# Shaping a nanobody against a PTS sugar transporter subunit IIA

The target was subunit IIA of a PTS sugar transporter from Faecalicoccus pleomorphus, possibly a single domain of it: MEERLSIFIFNHGRFGEELIKSAELITGKIDNIQAFSLLPGMSIEDFYETVKEPVQKKEGKKLILCDLFGGTPCNVAMMISLQQKIDIVCGVNLPMLIDVVLSRGSGKSLDEIVKGALETGQKSVSTPEKIQRG

The starting binder was a nanobody, numbered here sequentially along its chain: EVQLVESGGGLVQPGGSLRLSCAASGFTFSSYAMSWVRQAPGKGLEWVSYIFGKTGKTNYADSVKGRFTISRDNSKNTLYLQMNSLRAEDTASYYCARLANGFDPITVWGQGTLVTVSS

The predicted pose of the binder on its target:
Amino acid sequence: MEERLSIFIFNHGRFGEELIKSAELITGKIDNIQAFSLLPGMSIEDFYETVKEPVQKKEGKKLILCDLFGGTPCNVAMMISLQQKIDIVCGVNLPMLIDVVLSRGSGKSLDEIVKGALETGQKSVSTPEKIQRG
Amino acid sequence: EVQLVESGGGLVQPGGSLRLSCAASGFTFSSYAMSWVRQAPGKGLEWVSYIFGKTGKTNYADSVKGRFTISRDNSKNTLYLQMNSLRAEDTASYYCARLANGFDPITVWGQGTLVTVSS
């Protein structure tokens, strides 16, 4: 049996849904992952009430990936983390998500997964010139 | 235009109390969730408490539950943090924050007020 890290993406619009679909083109089907979309007309309180129970119900280790630090989805993630300690990484991109998915299957600790997500997400923002020099 | 100005910090002995205030201007105060966030010297940010604009519901970090109370007075456009039973580990700069709401992309921060808890 596989005790997989639960991955949540909190984001504006349908960004998280499409990010998962894009990642699946590369990794194959991803289990135990869910995007929650802040849609037009939703307040911070509406979003909080939408995500609270689904996140709370999941057992085991959890990681929330947010699109924008300081935005409504990120603030809701922080609110949930006050009630249930959950790691949060902001600025999610495709390489970050792929890294998290592959790392959770490799037996890495949550701390190692978070560190890898930060490193991979940051390093992926580059230009070809820098990569060739390095 | 949007401004948040914290006050009420200072030096206090362990077990003492302080009340922080945050004067808000430039927006419809009652419409926004507000927060207190603190940063101890050399440490990262720690979210202390939130108060929702719509329902008035509050949330607290475990480290301050039962000792700190967040409140707001919409007639004065002011957010408060009542801090009781202060401990050395509460020493930090305390920031008032207006949380992003809906598609408003930006949480707005004040400049902070220093609270020092020392014998």

The site on the target comprised helical surfaces around I44 and M79, strand residues H12 and L38, and loops around P40 and G70. The nanobody met it with CDR2, CDR3 and framework residue W47. Every structure, and every verdict on whether a mutation helped or hurt binding, was computed rather than measured.

## Around the target's G70 and T72

The first variant combined G53A in CDR2 with I106N in CDR3. G53 had no stable contact with the target, and I106 only grazed target G70. With both introduced, we saw tighter predicted binding, and this became the running best. The contacts did not explain the gain, since A53 stayed clear and N106 still only grazed G70.

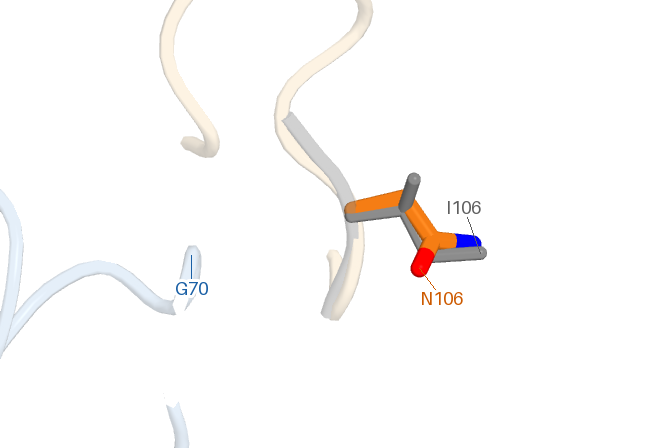
I106N beside target G70, with the old side chain in gray, the new one in orange and target residues in blue. Here and below, any dashes link polar atoms that lie close in one sampled model; a bond that most other predictions lack is treated as absent in the text.

N101K and P105A followed in CDR3. N101 had rested on target S43 and hydrogen-bonded to the backbone of I44, while P105 brushed target L68, G70 and G71. This variant's predicted binding outperformed the running best, and both mutations were kept. K101 merely brushed target T72, and A105 resembled the proline in its contacts. However, binder L99 now packed against target N75, and binder A100 moved its backbone hydrogen bond from target T72 to N75. Removing the rigid proline may have let the loop resettle.

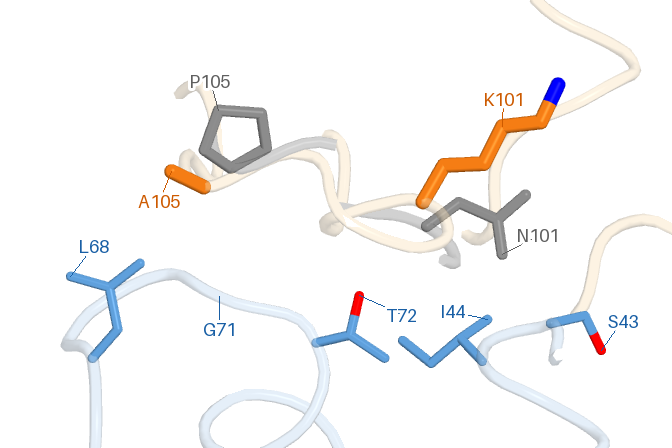
P105A and N101K with target S43, I44, L68, G71 and T72.

G102L was paired with N106K. The backbone of G102 had hydrogen-bonded to target T72, and N106 lay lightly against target G70. The pair appeared highly detrimental to predicted binding and was dropped. L102 reached target L38 and P40 but lacked the hydrogen bond, while K106 added nothing. Glycine permits backbone shapes that leucine resists, which may matter here.

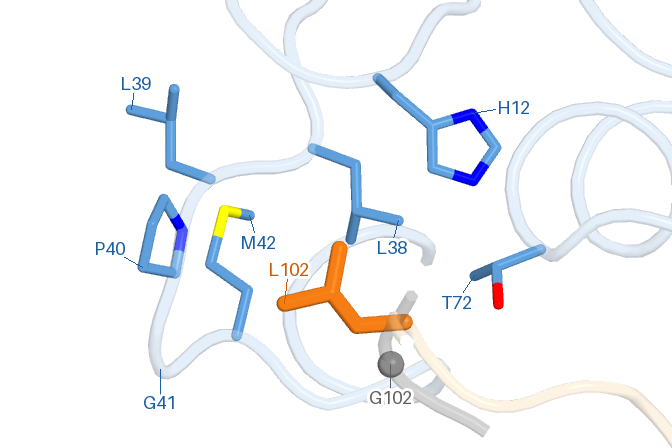
G102L among target residues including L38, P40 and T72.

## The target's E45 and the CDR3 contacts

T55N came with N106G. T55, in CDR2, had both packed against target E45 and hydrogen-bonded to it, whereas N106 grazed target G70. Here the mutations sharply lowered predicted binding and were discarded. N55 hardly reached E45, and new backbone hydrogen bonds to it from binder A53 and K54 did not compensate. Threonine's short, branched side chain probably suited that spot, although glycine at 106 could also have loosened CDR3.

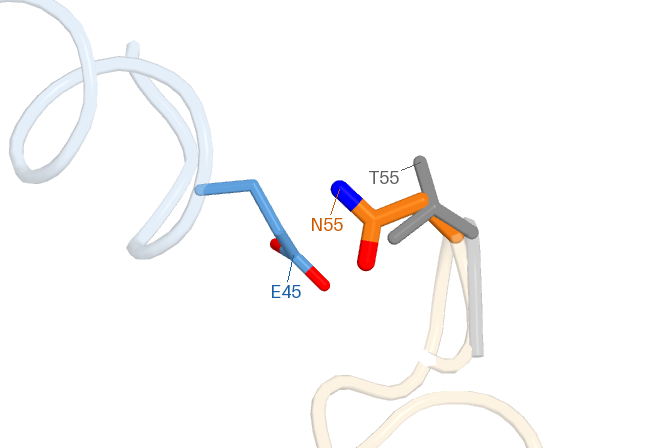
T55N beside target E45.

L99W and F103N changed two hydrophobic CDR3 residues. L99 had packed against target I44 and N75, and F103 against target H12, L38, L39 and P40. Introducing them gave far looser predicted binding, so the running best stood. The complex could not be modelled with confidence. Tryptophan may have been too bulky, or asparagine too small and polar for the largely nonpolar patch.

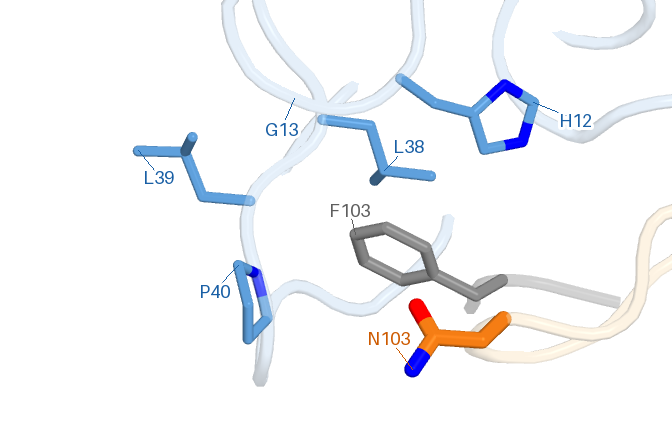
F103N with target H12, G13, L38, L39 and P40.

Next came D104N and T107R. D104 had no lasting contact, while T107 hydrogen-bonded to the backbone of target G70 and to N75. The variant's predicted binding fell far short of the running best, and it was set aside. N104 remained out of contact, and R107 kept the bond to N75 but lost those to G70. A long arginine probably could not replace a hydroxyl held close to the backbone.

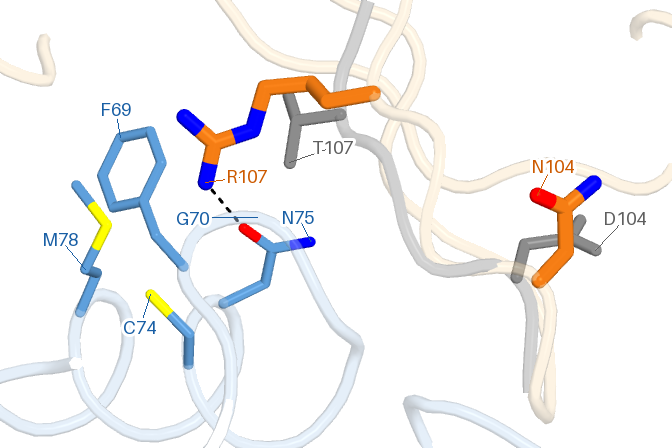
T107R and D104N, shown with target residues including G70 and N75.

K101D was combined with D104E. K101 had only brushed target T72, and D104 had no regular partner. These mutations appeared beneficial to predicted binding and entered the running best. D101 recovered the original asparagine's contacts, resting on target S43 and hydrogen-bonding to the backbone of I44, while E104 grazed target G71. Binder W47 gained contact with target M79, and binder A100 returned its hydrogen bond to target T72. Aspartate is well suited to accepting a backbone hydrogen bond at the start of a helix, a plausible but unisolated source of the gain.

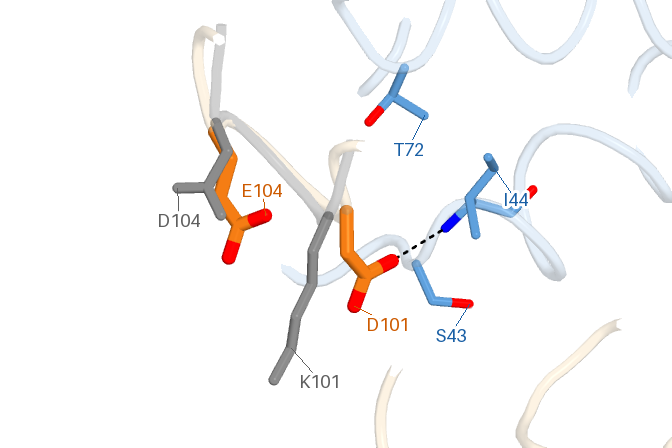
K101D and D104E with target S43, I44 and T72.

## The target's helices and the patch around L38

L99S and A105L were both in CDR3. L99 had packed against target I44, and A105 skimmed the target loop from L68 to G71. Here predicted binding fell, and neither mutation was retained. S99 made only slight contact with target I44, N75 and M79, and L105 gained no firm packing. Binder W47 also lost target N75 and M79. Serine was probably too small and polar to stand in for leucine.

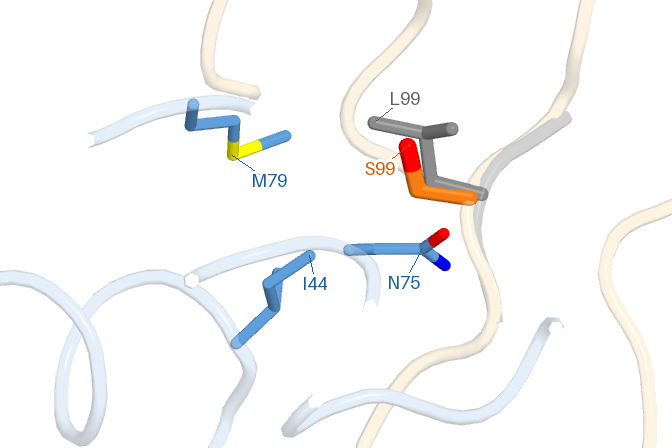
L99S with target I44, N75 and M79.

K54Y accompanied D101W. K54, in CDR2, had packed against target E45 and formed a salt bridge with D46, while D101 engaged target S43 and I44. With these introduced, we saw much looser predicted binding, and the running best was unchanged. Y54 stayed on E45 but lost the salt bridge, and W101 only brushed target T72. Lysine at 101 had lacked the same contacts in an improved variant, so the lost charge at 54 or tryptophan's bulk may also have mattered.

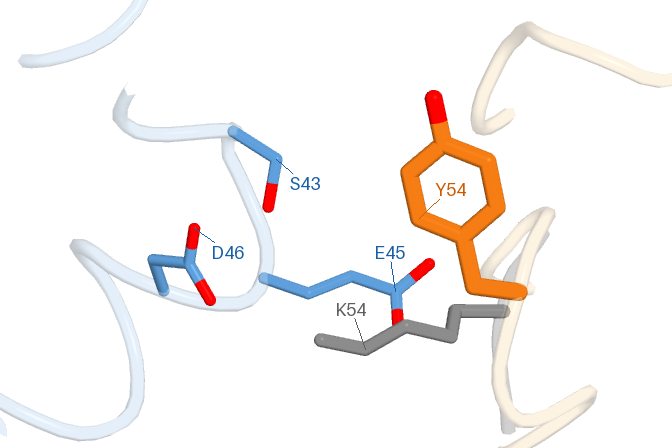
K54Y with target S43, E45 and D46.

F103R and N106R placed two arginines in CDR3. F103 had covered target H12, L38, L39 and P40, and N106 grazed target G70. This variant's predicted binding underperformed the running best, so it was not carried forward. R103 found no stable contact, while R106 still only grazed G70. A flexible, charged side chain was probably a poor substitute for the ring on this patch.

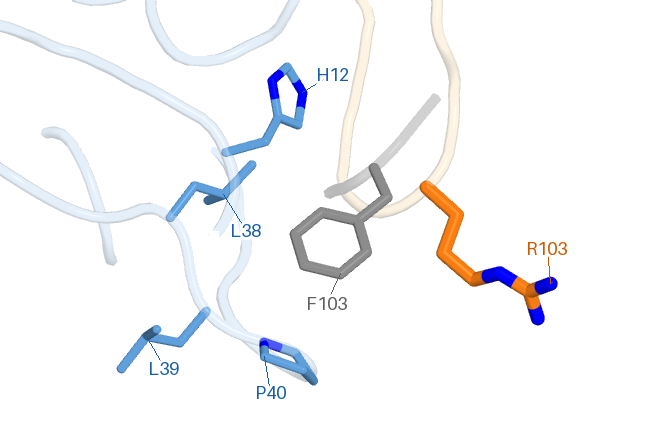
F103R with target H12, L38, L39 and P40.

In CDR2, F52R was joined by N59W. F52 had packed against target E45, Y48 and M79, and N59 hydrogen-bonded to target Q83. The pair appeared strongly detrimental to predicted binding and was rejected. R52 formed a salt bridge with E45 but left Y48 and M79, while W59 packed against target L82 and Q83 without the hydrogen bond. Neighbouring binder Y50 lost its hold on target Y48 and L82. The new salt bridge seemingly could not repay these losses.

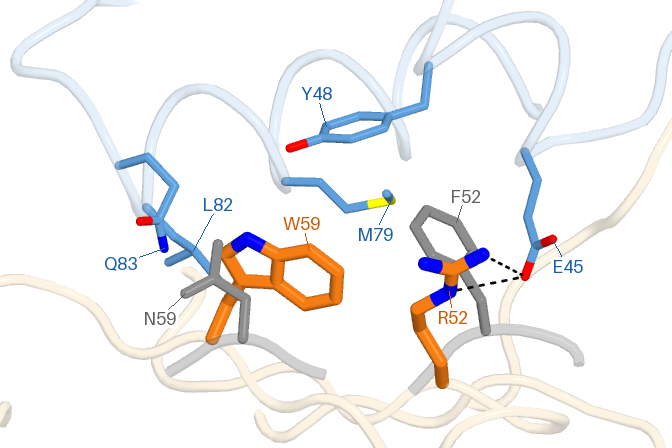
F52R and N59W with target E45, Y48, M79, L82 and Q83.

L99H was made together with G102D. L99 had rested on target I44, and the G102 backbone bonded to target T72. Here the mutations greatly lowered predicted binding and were abandoned. No reliable arrangement of the complex emerged. Either the polar ring at 99 or the loss of glycine's flexibility could have been responsible.

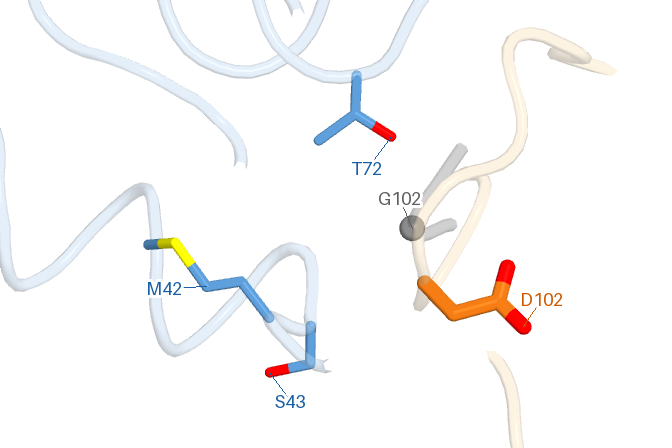
G102D with target M42, S43 and T72.

## Along the CDR3 footprint

Another variant carried A100H and F103Y. A100 had packed against target G71 and hydrogen-bonded through its backbone to T72, while F103 lay on the target patch around L38. Introducing both gave far looser predicted binding, and the running best remained. H100 kept the hydrogen bond but lost G71, and Y103 retained only target H12. Both positions may have had little spare room, although the cost of each mutation could not be separated.

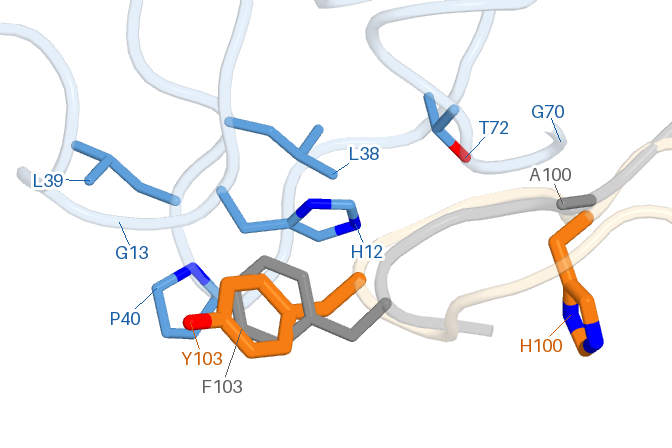
F103Y and A100H among target residues including H12, L38, L39, P40 and T72.

L99E came with the reversion E104D. L99 had packed against target I44, and E104 grazed target G71. The variant's predicted binding badly underperformed the running best, and it was dropped. E99 hydrogen-bonded to target N75 and packed against M79 but left I44, while D104 had no stable contact. Since earlier running bests had carried D104, a charge at the hydrophobic position 99 was the likelier cause.

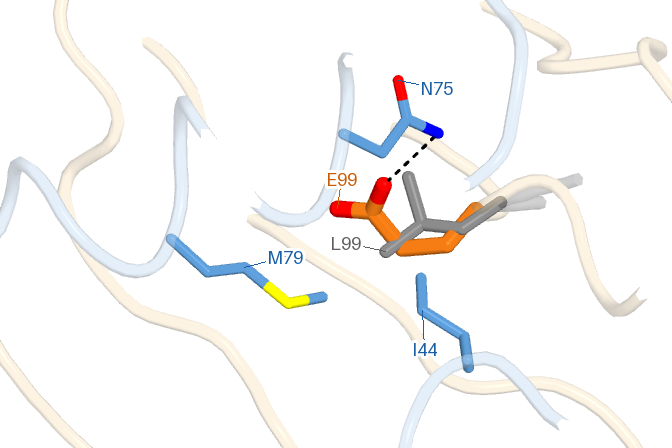
L99E with target I44, N75 and M79.

A33V in CDR1 was combined with A105V. A33 had lightly touched target I44, and A105 skimmed the target loop from L68 to G71. These mutations appeared detrimental to predicted binding and were not kept. V33 packed against target I44 and E45, and V105 against target L68. However, binder T55 lost its hydrogen bond to target E45, and binder W47 lost target N75 and M79. The added bulk may have nudged the nanobody off its existing contacts.

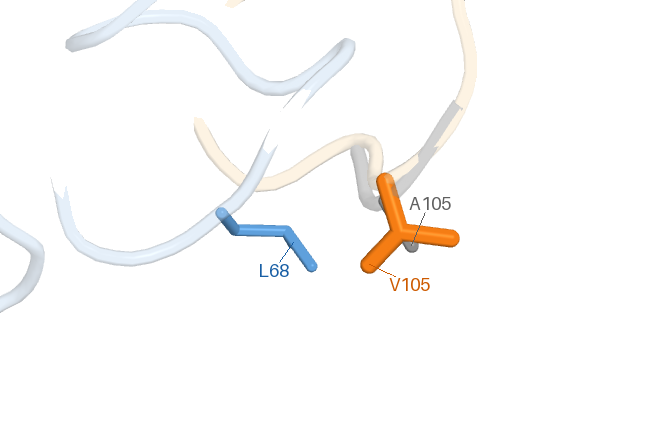
A105V beside target L68.

E104I was paired with T107H. E104 had grazed target G71, while T107 packed against target G70 and hydrogen-bonded to its backbone and to N75. Here predicted binding dropped steeply, and the running best stood. I104 only brushed target T72. H107 touched both G70 and N75 but, like arginine before it, lost the hydrogen bonds to G70, suggesting that threonine's geometry mattered.

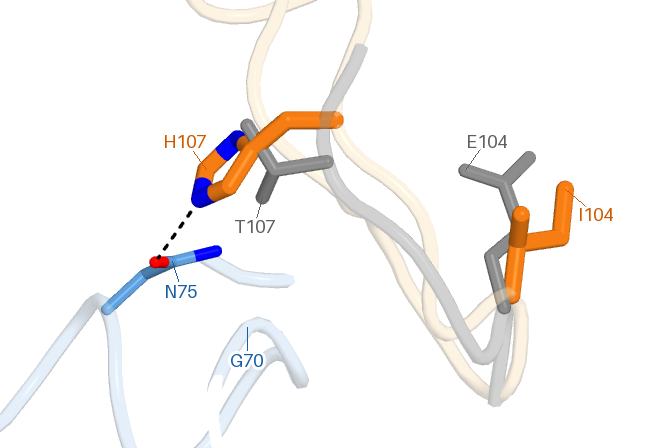
T107H and E104I, shown with target G70 and N75.

## The assembled complex

The best design overall was the variant completed by K101D and D104E. Relative to the start it carried G53A, N101D, D104E, P105A and I106N. Its interface was modelled confidently, and its predicted binding was far better than that of the starting nanobody.

Its sequence was: EVQLVESGGGLVQPGGSLRLSCAASGFTFSSYAMSWVRQAPGKGLEWVSYIFAKTGKTNYADSVKGRFTISRDNSKNTLYLQMNSLRAEDTASYYCARLADGFEANTVWGQGTLVTVSS

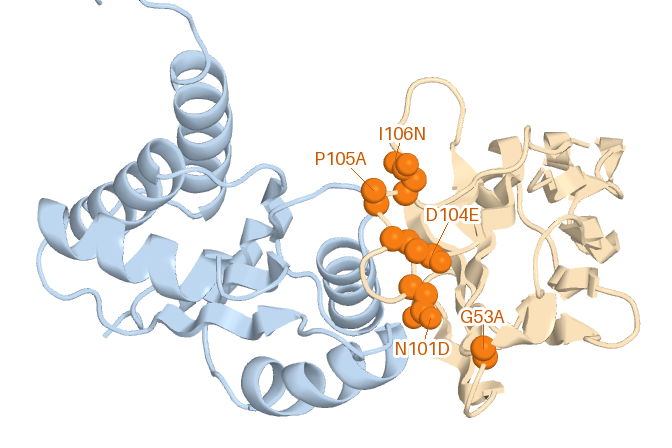
The whole final complex, with the target in pale blue, the binder in pale orange and side chains that differ from the start as orange spheres.

## What this target wants from a binder

Because mutations always came in pairs, preferences at single positions remain inferences. In CDR3, the predictions favored hydrophobic L99 against target I44 and aromatic F103 on target H12, L38, L39 and P40. They favored small A100 and G102, whose backbones bonded to target T72, and the hydroxyl-bearing T107 against target G70 and N75. At binder position 101, a short hydrogen-bond acceptor such as aspartate suited the backbone of target I44, although that bond was not indispensable.

On the helices, the favored design kept aromatic W47, Y50 and F52 over target M78, M79, L82 and Y48. Around them, binder K54 supplied a positive charge for target D46, T55 a hydroxyl for target E45, and N59 an amide for target Q83.

The predictions argued against polar or oversized replacements at binder positions 99 and 103, added bulk at 100, 102 and 105, and trading established hydrogen bonds or aromatic packing for new contacts. They favored preserving that core while adjusting lightly engaged positions, as with A53, E104, A105 and N106.